The starting design is a 72-residue helical minibinder set against a putative pre-16S rRNA nuclease from the Terrabacteria group.

Target sequence: MRVGALDVGEARIGLAVGEEGSPFAFGRGYLVRKGLSADVEALLDFVRREGLAKLVVGFPLRTDLKESAQAQRVLPLVEALRARGLEVELLDERYTTKAAWERLRQAPKRVRQEKGKLDEMSAVILLEGYLARGL

Starting design: SKKEKIRKFFKQMSRGQIRGMQRLMSSLALIAEADDEEDTKEDLQNLIKDFKKYPKDIQSLFKQFLSMLSEQ

Co-folded model of the target and the binder:
Amino acid sequence: MRVGALDVGEARIGLAVGEEGSPFAFGRGYLVRKGLSADVEALLDFVRREGLAKLVVGFPLRTDLKESAQAQRVLPLVEALRARGLEVELLDERYTTKAAWERLRQAPKRVRQEKGKLDEMSAVILLEGYLARGL
Amino acid sequence: SKKEKIRKFFKQMSRGQIRGMQRLMSSLALIAEADDEEDTKEDLQNLIKDFKKYPKDIQSLFKQFLSMLSEQ
């Protein structure tokens, strides 16, 4: 089963793909956010293009969810994707950005300086956590 | 099948071993994404240096995985 991961930010959505039964996740760049409806259509295209059966979306699992700017960026998108019939699982993202920074620090300079690479790597790390659970 | 062999290979690993394999594969994938093939040689040399810093069990598992991928 092919699975995609989303790192949903204010300006960009980082993308990654993988397959259950393997621990490896691979980056797929990012989307520029253009509003809820446009974002949903772009993500449906991503799902079709990659043959995905499920999306994993980063979500701040904190005791104080009502104040989360990230929850406000994520939940309307998740609800819209589910309304279009997609299976979406929320996954704890509290440490993925820090881990993405640490991993990119070891990457070639030209790669880590690319726009959206942090968003993409955050999605990779999120998906790696999900895939490892299923092994 | 190749899928079953790969699945069985990963099923036996500890969580730390899986994380190590994930980091190594991610590093290789980043090098493969580079748009300038001339820089690939230096990037691979740096990857080899970093690889030697991993625990020996992770080094062995990654080599085994690469060997499995090269099988036809």
């Amino acid at each position: 089963m092919r699975v995609g991961a989303l790192d949903v930010g204010e300006a960009r959505i980082g993308l990654a793909v993988g397959e259950e039964g393997s621990p490896f996740a691979f980056g797929r760049g990012y989307l520029v956010r253009k509003g809820l409806s446009a974002d949903v259509e772009a993500l449906l295209d991503f799902v079709r293009r990659e043959g995905l059966a499920k999306l994993v979306v980063g979500f701040p699992l904190r005791t104080d969810l009502k104040e989360s700017a990230q929850a406000q960026r994520v939940l309307p998108l998740v609800e819209a994707l589910r309304a279009r019939g997609l299976e979406v699982e929320l996954l704890d993202e509290r440490y993925t950005t820090k881990a993405a920074w640490e991993r990119l620090r070891q990457a070639p300079k030209r790669v880590r300086q690319e726009k959206g690479k942090l968003d993409e790597m955050s999605a990779v790390i999120l998906l790696e956590g999900y895939l490892a659970r299923g092994l | 099948s190749k899928k079953e062999k790969i699945r069985k290979f990963f099923k036996q690993m500890s969580r730390g071993q899986i994380r190590g394999m994930q980091r190594l594969m991610s590093s290789l994938a980043l090098i493969a994404e580079a748009d300038d093939e001339e820089d690939t040689k230096e990037d691979l040399q740096n990857l080899i240096k970093d690889f030697k810093k991993y625990p020996k069990d992770i080094q062995s598992l990654f080599k085994q995985f690469l060997s499995m991928l090269s099988e036809q």

The binder's second helix makes most of the contacts. Its Ile18, Met21 and Met25, together with Phe10 from the first helix and Phe65 from the fourth, cover a nonpolar patch formed by the target's Pro23, Phe24, Phe26 and Leu135. Farther along, the second helix meets a largely charged surface that includes the target's Arg103, Lys117 and Glu120.

All structures and outcomes here are computed, and no experiment supports the statements about binding. Each candidate is made from the best design so far, the incumbent, and compared with it.

## Candidate 1: S26Q

How does S26Q, in the binder's second helix, compare with the starting design?

Prediction: The two rank about level. Ser26 hydrogen-bonds to the target's Arg103, whereas the longer glutamine lies against the target's Met121 and Val124. The binder's Arg7 also picks up the target's Gly21. The serine's hydrogen bond appears to be replaceable.

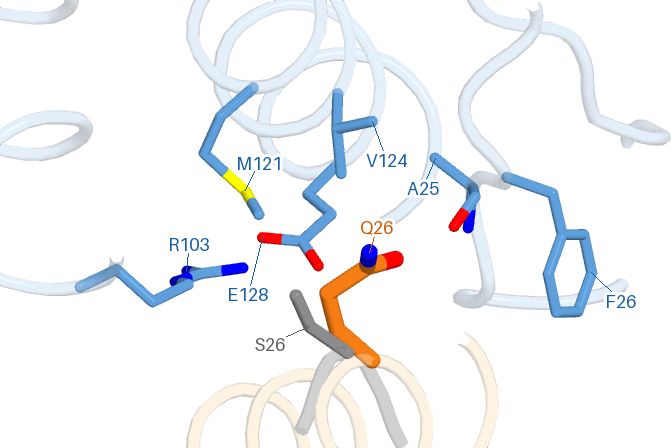
S26Q near the target's Arg103, Met121 and Val124, with the old side chain gray, the new one orange and target residues blue. In every panel, a dashed line is a polar contact in that particular model; a bond that most other predictions lack is treated as absent in the text.

## Candidate 2: L30W

What does L30W, a turn farther along, do?

Prediction: The candidate is about as likely to bind as the incumbent, by the model. Leu30 touches the target's Met121. Tryptophan keeps that contact, spreads over Arg103, Ala107, Pro108 and Val111, and forms a backbone hydrogen bond with Arg110. The binder's Ser26 stops packing against Arg103, and the wider footprint brings no net gain.

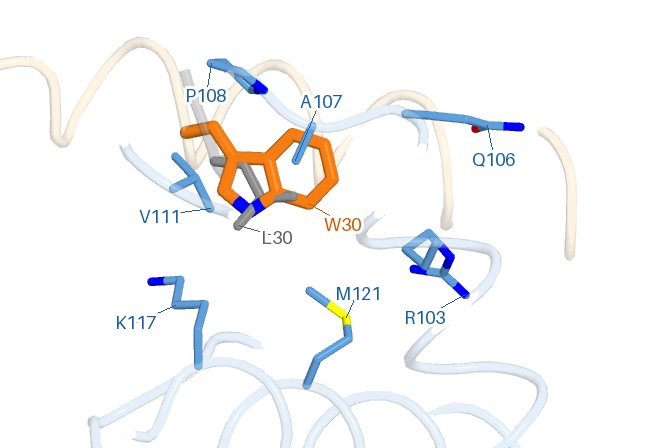
L30W among the target's Arg103, Ala107, Pro108, Val111 and Met121.

## Candidate 3: A34D

How does A34D, at the end of the second helix, fare?

Prediction: It scores far below the incumbent. Ala34 only grazes the target's Arg110, while aspartate rests against it and forms a salt bridge. The binder's Ser26 loses its packing on Arg103, but L30W tolerates the same loss. The contacts do not explain the drop.

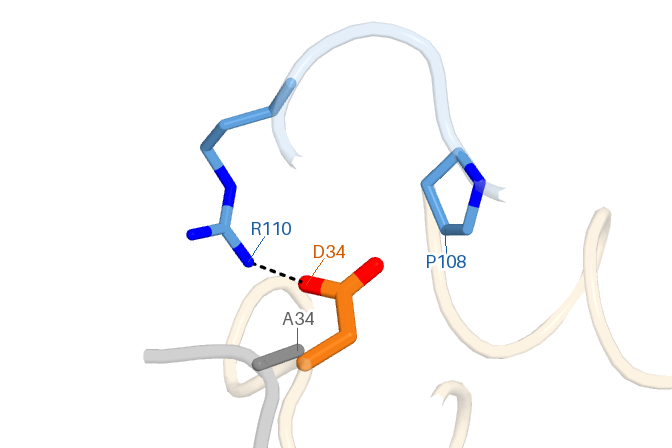
A34D beside the target's Pro108 and Arg110.

## Candidate 4: E33R

What follows from reversing a charge in the second helix with E33R?

Prediction: Expected binding is essentially unchanged. Glu33 pairs with the target's Lys117 but lies near the like-charged Glu120. Arginine instead pairs with Glu114 and makes a backbone hydrogen bond with Arg110, while sitting near the positive charges of Arg110 and Lys117. On this mixed surface, either charge seems to meet both attraction and repulsion.

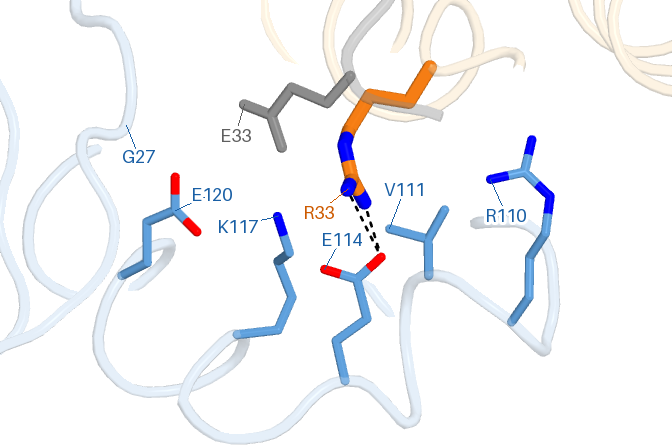
E33R with the target's Arg110, Glu114, Lys117 and Glu120.

## Candidate 5: A34R

What happens when position 34 takes a positive charge, in A34R?

Prediction: The ranking holds steady. Arginine lies against the target's Arg110, which alanine only brushes, despite their like charges. Bulk is therefore unlikely to be the trouble with aspartate here, and simple charge pairing anticipates neither result.

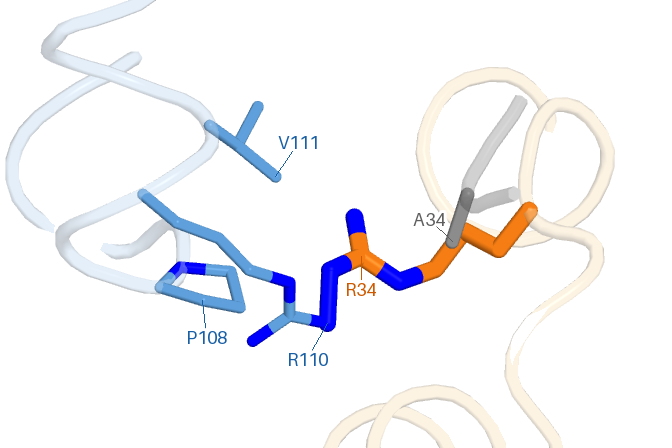
A34R near the target's Pro108, Arg110 and Val111.

## Candidate 6: D43Y

How does D43Y, in the third helix, compare?

Prediction: It scores on a par with the incumbent. Asp43 touches the target's Pro108, and the tyrosine ring extends that contact to Gln106 and Ala107. Aromatic rings often sit well against proline, but this edge of the interface seems to contribute little.

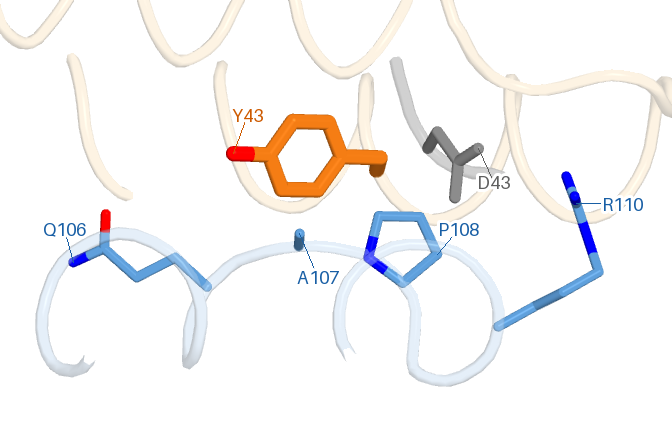
D43Y beside the target's Gln106, Ala107 and Pro108.

## Candidate 7: R23H

What is the effect of R23H, in the second helix?

Prediction: The substitution is predicted to diminish binding sharply. Arg23 sits near the like-charged Arg103 of the target, and histidine packs against that residue instead. This looks like relief from repulsion, yet other contacts go: the binder's Ser26 with Arg103, Leu30 with Met121 and Asp43 with Pro108. The helix may be seated less well.

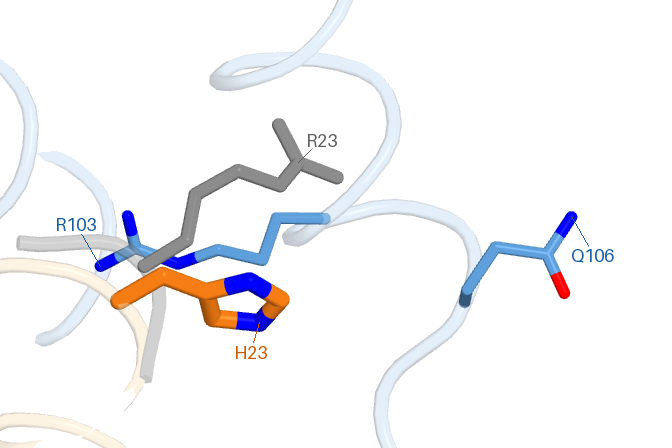
R23H with the target's Arg103 and Gln106.

## Candidate 8: Q22S

How does shortening the neighbouring side chain with Q22S turn out?

Prediction: The candidate ranks far worse. Gln22 nestles against the target's Pro23 and Glu128 and hydrogen-bonds to their backbone. With serine, the model cannot place the binder reliably, so there are no new contacts to read. Serine is polar but probably too short to bridge these sites.

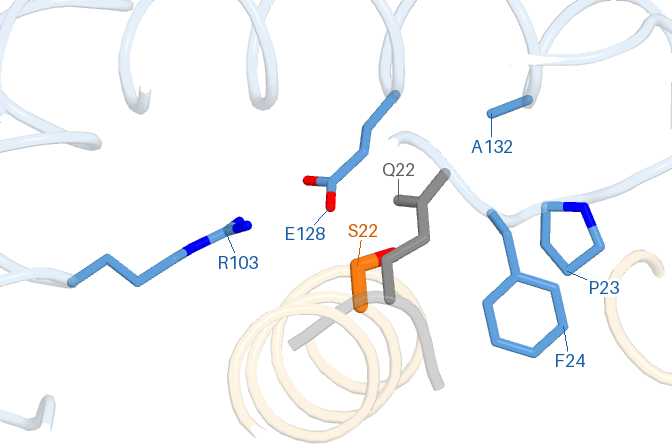
Q22S near the target's Pro23, Phe24 and Glu128.

## Candidate 9: S26W

What does a large aromatic side chain do in S26W?

Prediction: It is expected to be neither a stronger nor a weaker binder. Tryptophan gives up serine's hydrogen bond and covers the target's Arg103, Ala107 and Met121. The binder's Leu30 shifts from Met121 to Val111, and Asp43 leaves Pro108. The site apparently has room for a large neutral residue without rewarding it.

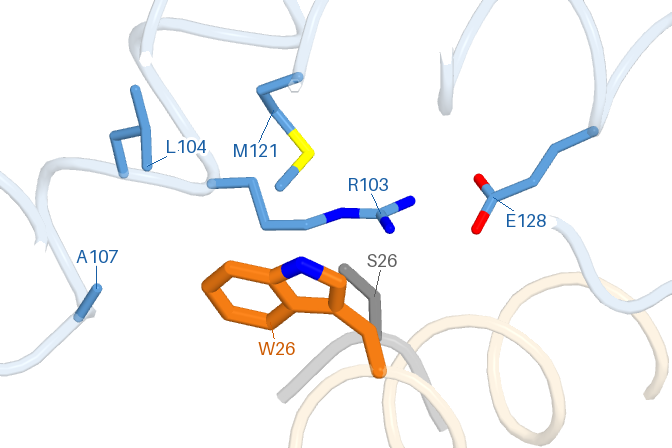
S26W against the target's Arg103, Ala107 and Met121.

## Candidate 10: F65D

How does F65D, in the fourth helix, fare?

Prediction: By the model, this candidate is much less likely to bind. Phe65 rests on the target's Phe24, while aspartate ends up against Phe26. The contacts rearrange, with the binder's Phe62 now meeting Phe24 and Ala34 meeting Pro108. Losing aromatic packing and placing a charge on a nonpolar patch probably both carry a cost.

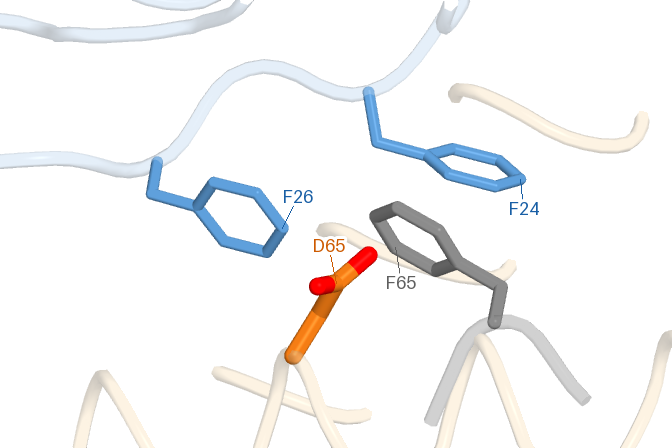
F65D near the target's Phe24 and Phe26, with the old binder laid onto the new pose.

## Candidate 11: R15P

What comes of R15P, near the start of the second helix?

Prediction: The ranking hardly moves. Neither arginine nor proline keeps a lasting contact with the target. Proline disrupts the middle of a helix but often fits in its first turn, which may be why it is tolerated.

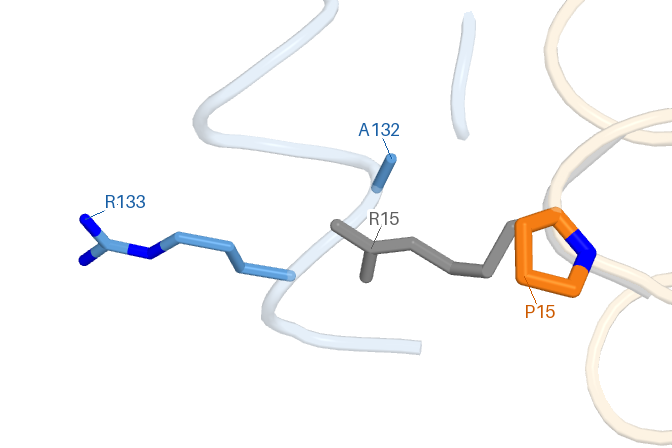
R15P with the target's Ala132 and Arg133.

## Candidate 12: D39Y

How does D39Y, in the loop before the third helix, compare?

Prediction: It scores about the same as the incumbent. Neither aspartate nor tyrosine engages the target consistently, so the ring presumably has nothing to work with. The starting design is still the incumbent.

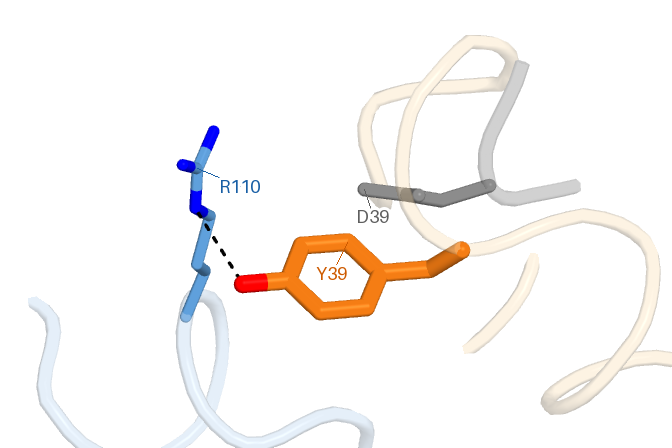
D39Y and the target's Arg110.

## Candidate 13: Q22L

What happens when position 22 becomes nonpolar, in Q22L?

Prediction: The result is expected to be a much weaker binder. As with serine, the model finds no dependable placement. Leucine is closer to glutamine in size, but its side chain cannot hydrogen-bond to the backbone at the target's Pro23 and Glu128. Together, the two substitutions suggest that this position needs both reach and a polar tip.

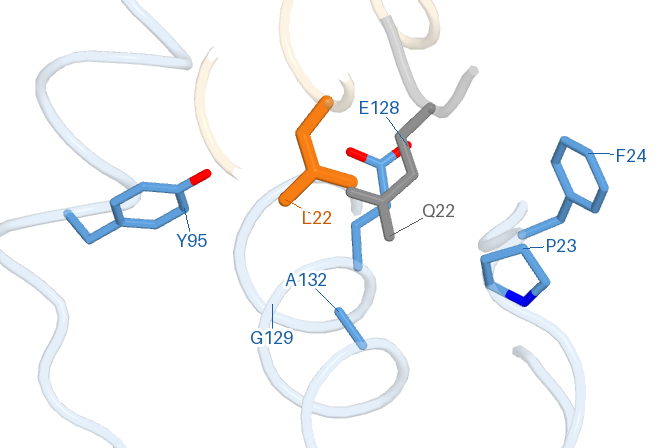
Q22L near the target's Pro23, Phe24 and Glu128.

## Candidate 14: S27H

What does S27H, in the middle of the second helix, do?

Prediction: It is predicted to boost binding and becomes the incumbent. Ser27 has no regular partner, whereas histidine reaches the target's Gln106. The binder's Ala34 also takes over contact with Pro108 from Asp43. A polar ring plausibly suits this site because it can lie against glutamine while tolerating water.

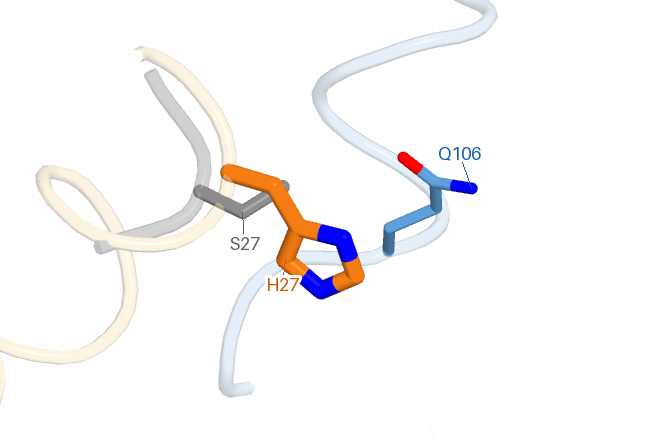
S27H beside the target's Gln106.

## Candidate 15: F10V

With S27H carried forward, how does F10V in the first helix fare?

Prediction: It ranks worse than the incumbent. Phe10 spans the target's Pro23, Phe24 and Leu135, while valine keeps Pro23 and Leu135 but falls short of Phe24. The binder's Asp43 regains Pro108, apparently too little to make up for the lost aromatic contact.

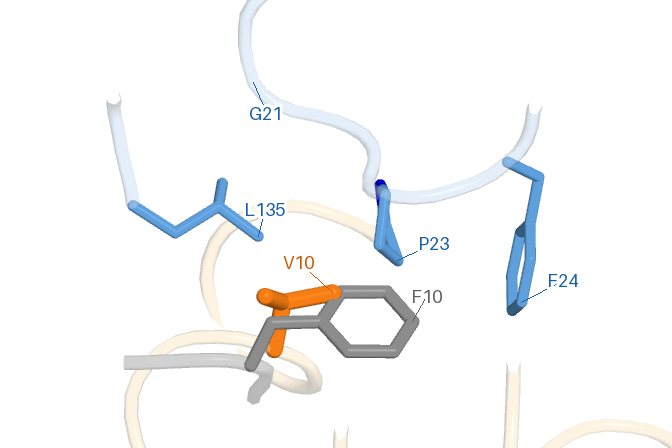
F10V with the target's Pro23, Phe24 and Leu135.

## Candidate 16: S26D

What is the effect of an acid at position 26, in S26D?

Prediction: The candidate scores far below the incumbent. Aspartate turns serine's hydrogen bond with the target's Arg103 into a salt bridge, but also lies near the negative Glu128. The binder's Leu30 loses Leu104, Ala107 and Met121, although Asp39 and Asp43 now reach Arg110. Since glutamine and tryptophan are tolerated in the starting design, the charge is the likely culprit.

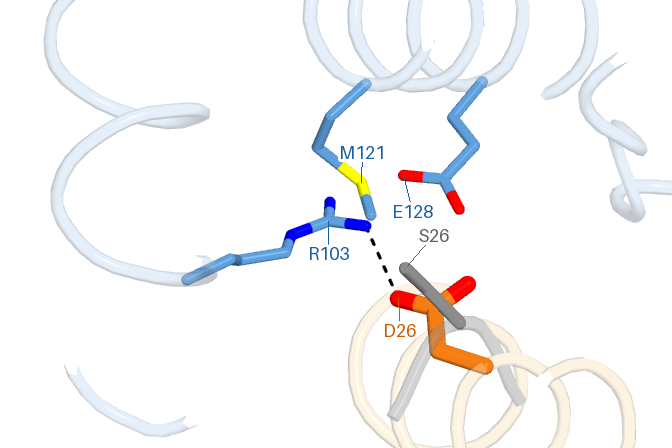
S26D near the target's Arg103, Met121 and Glu128.

## Candidate 17: F65A

How does trimming position 65 with F65A turn out?

Prediction: The substitution is predicted to diminish binding. Alanine still touches the target's Phe24, but with a methyl group in place of a ring. New polar contacts, from the binder's His27 to the Gln106 backbone and from Asp35 to Arg110, do not compensate. Both replacements at this position point to the value of a large nonpolar side chain.

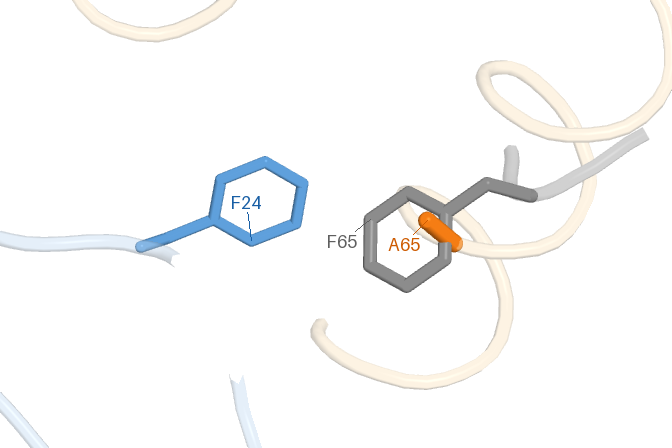
F65A beside the target's Phe24.

## Candidate 18: D35W

What does D35W, in the loop after the second helix, do?

Prediction: It scores above the incumbent and takes its place. Aspartate and tryptophan alike make only glancing contact with the target's Arg110, so the contacts do not account for the gain. An effect on the loop's shape or charge is possible but unproven.

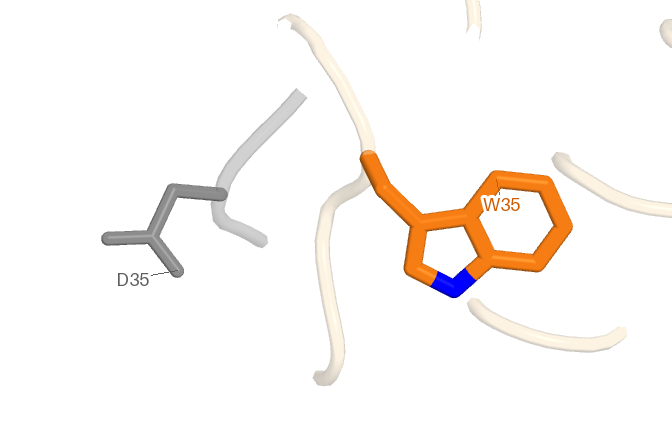
D35W, with the old binder laid onto the new pose and no target residue near enough to be drawn.

## Candidate 19: L30W

How does L30W fare in a design carrying S27H+D35W?

Prediction: Here it ranks worse than the incumbent. Leu30 sits against the target's Leu104, Ala107 and Met121. Tryptophan keeps these and adds Arg103 and Val111, and the binder's Ser26 gains a hydrogen bond to Glu128. However, His27 loses Gln106. This may explain why a substitution that is neutral in the starting design now costs something: the larger ring could be displacing the histidine contact.

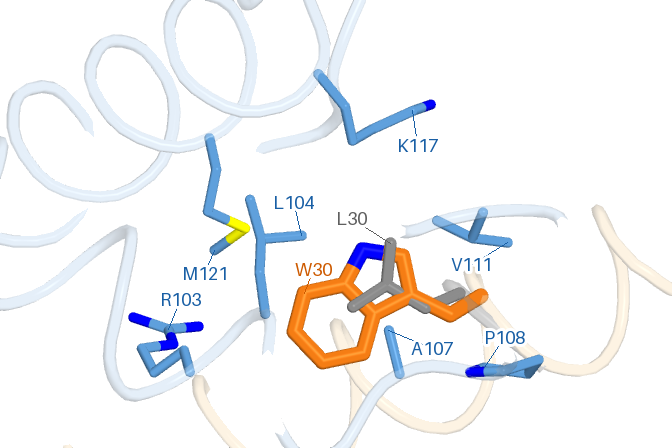
L30W among the target's Arg103, Leu104, Ala107, Val111 and Met121.

## The final design and what the target favors

The best design carries S27H+D35W. It ranks better than the starting design, and its interface is predicted with confidence.

Final design: SKKEKIRKFFKQMSRGQIRGMQRLMSHLALIAEAWDEEDTKEDLQNLIKDFKKYPKDIQSLFKQFLSMLSEQ

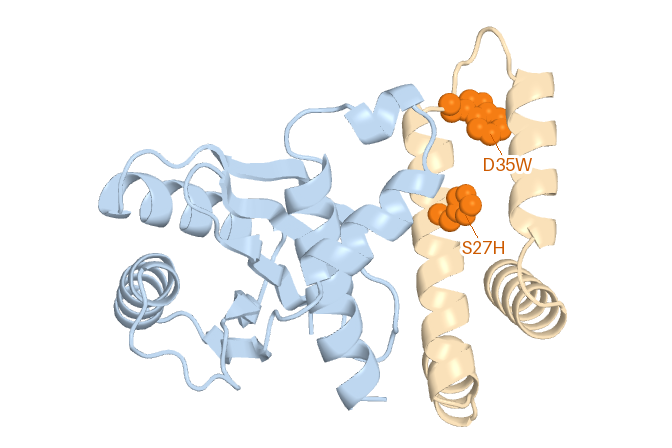
The whole final complex, with the target pale blue, the binder pale orange and the side chains that differ from the start as orange spheres.

The predictions favor large nonpolar side chains over the target's Pro23, Phe24, Phe26 and Leu135. Phenylalanine at binder positions 10 and 65 outranks each replacement tried, and Ile18, Met21 and Met25 complete this cover, though they are untested. Beside them, position 22 favors glutamine, with the length and amide to reach the backbone at the target's Pro23 and Glu128.

Along the rest of the second helix, the model prefers arginine to histidine at 23, histidine at 27 against the target's Gln106, and, in the final design, leucine at 30 against Leu104, Ala107 and Met121. Position 26 accepts neutral side chains of very different sizes, and position 33 accepts either charge. Tryptophan is favored at loop position 35, for reasons that remain unclear.

The predictions argue against shrinking the aromatic residues on the nonpolar patch, putting a charge at 65, or crowding position 30 once His27 is present. They also argue against aspartate at 26 or 34, where the candidates rank far worse even though each forms a salt bridge with a target arginine.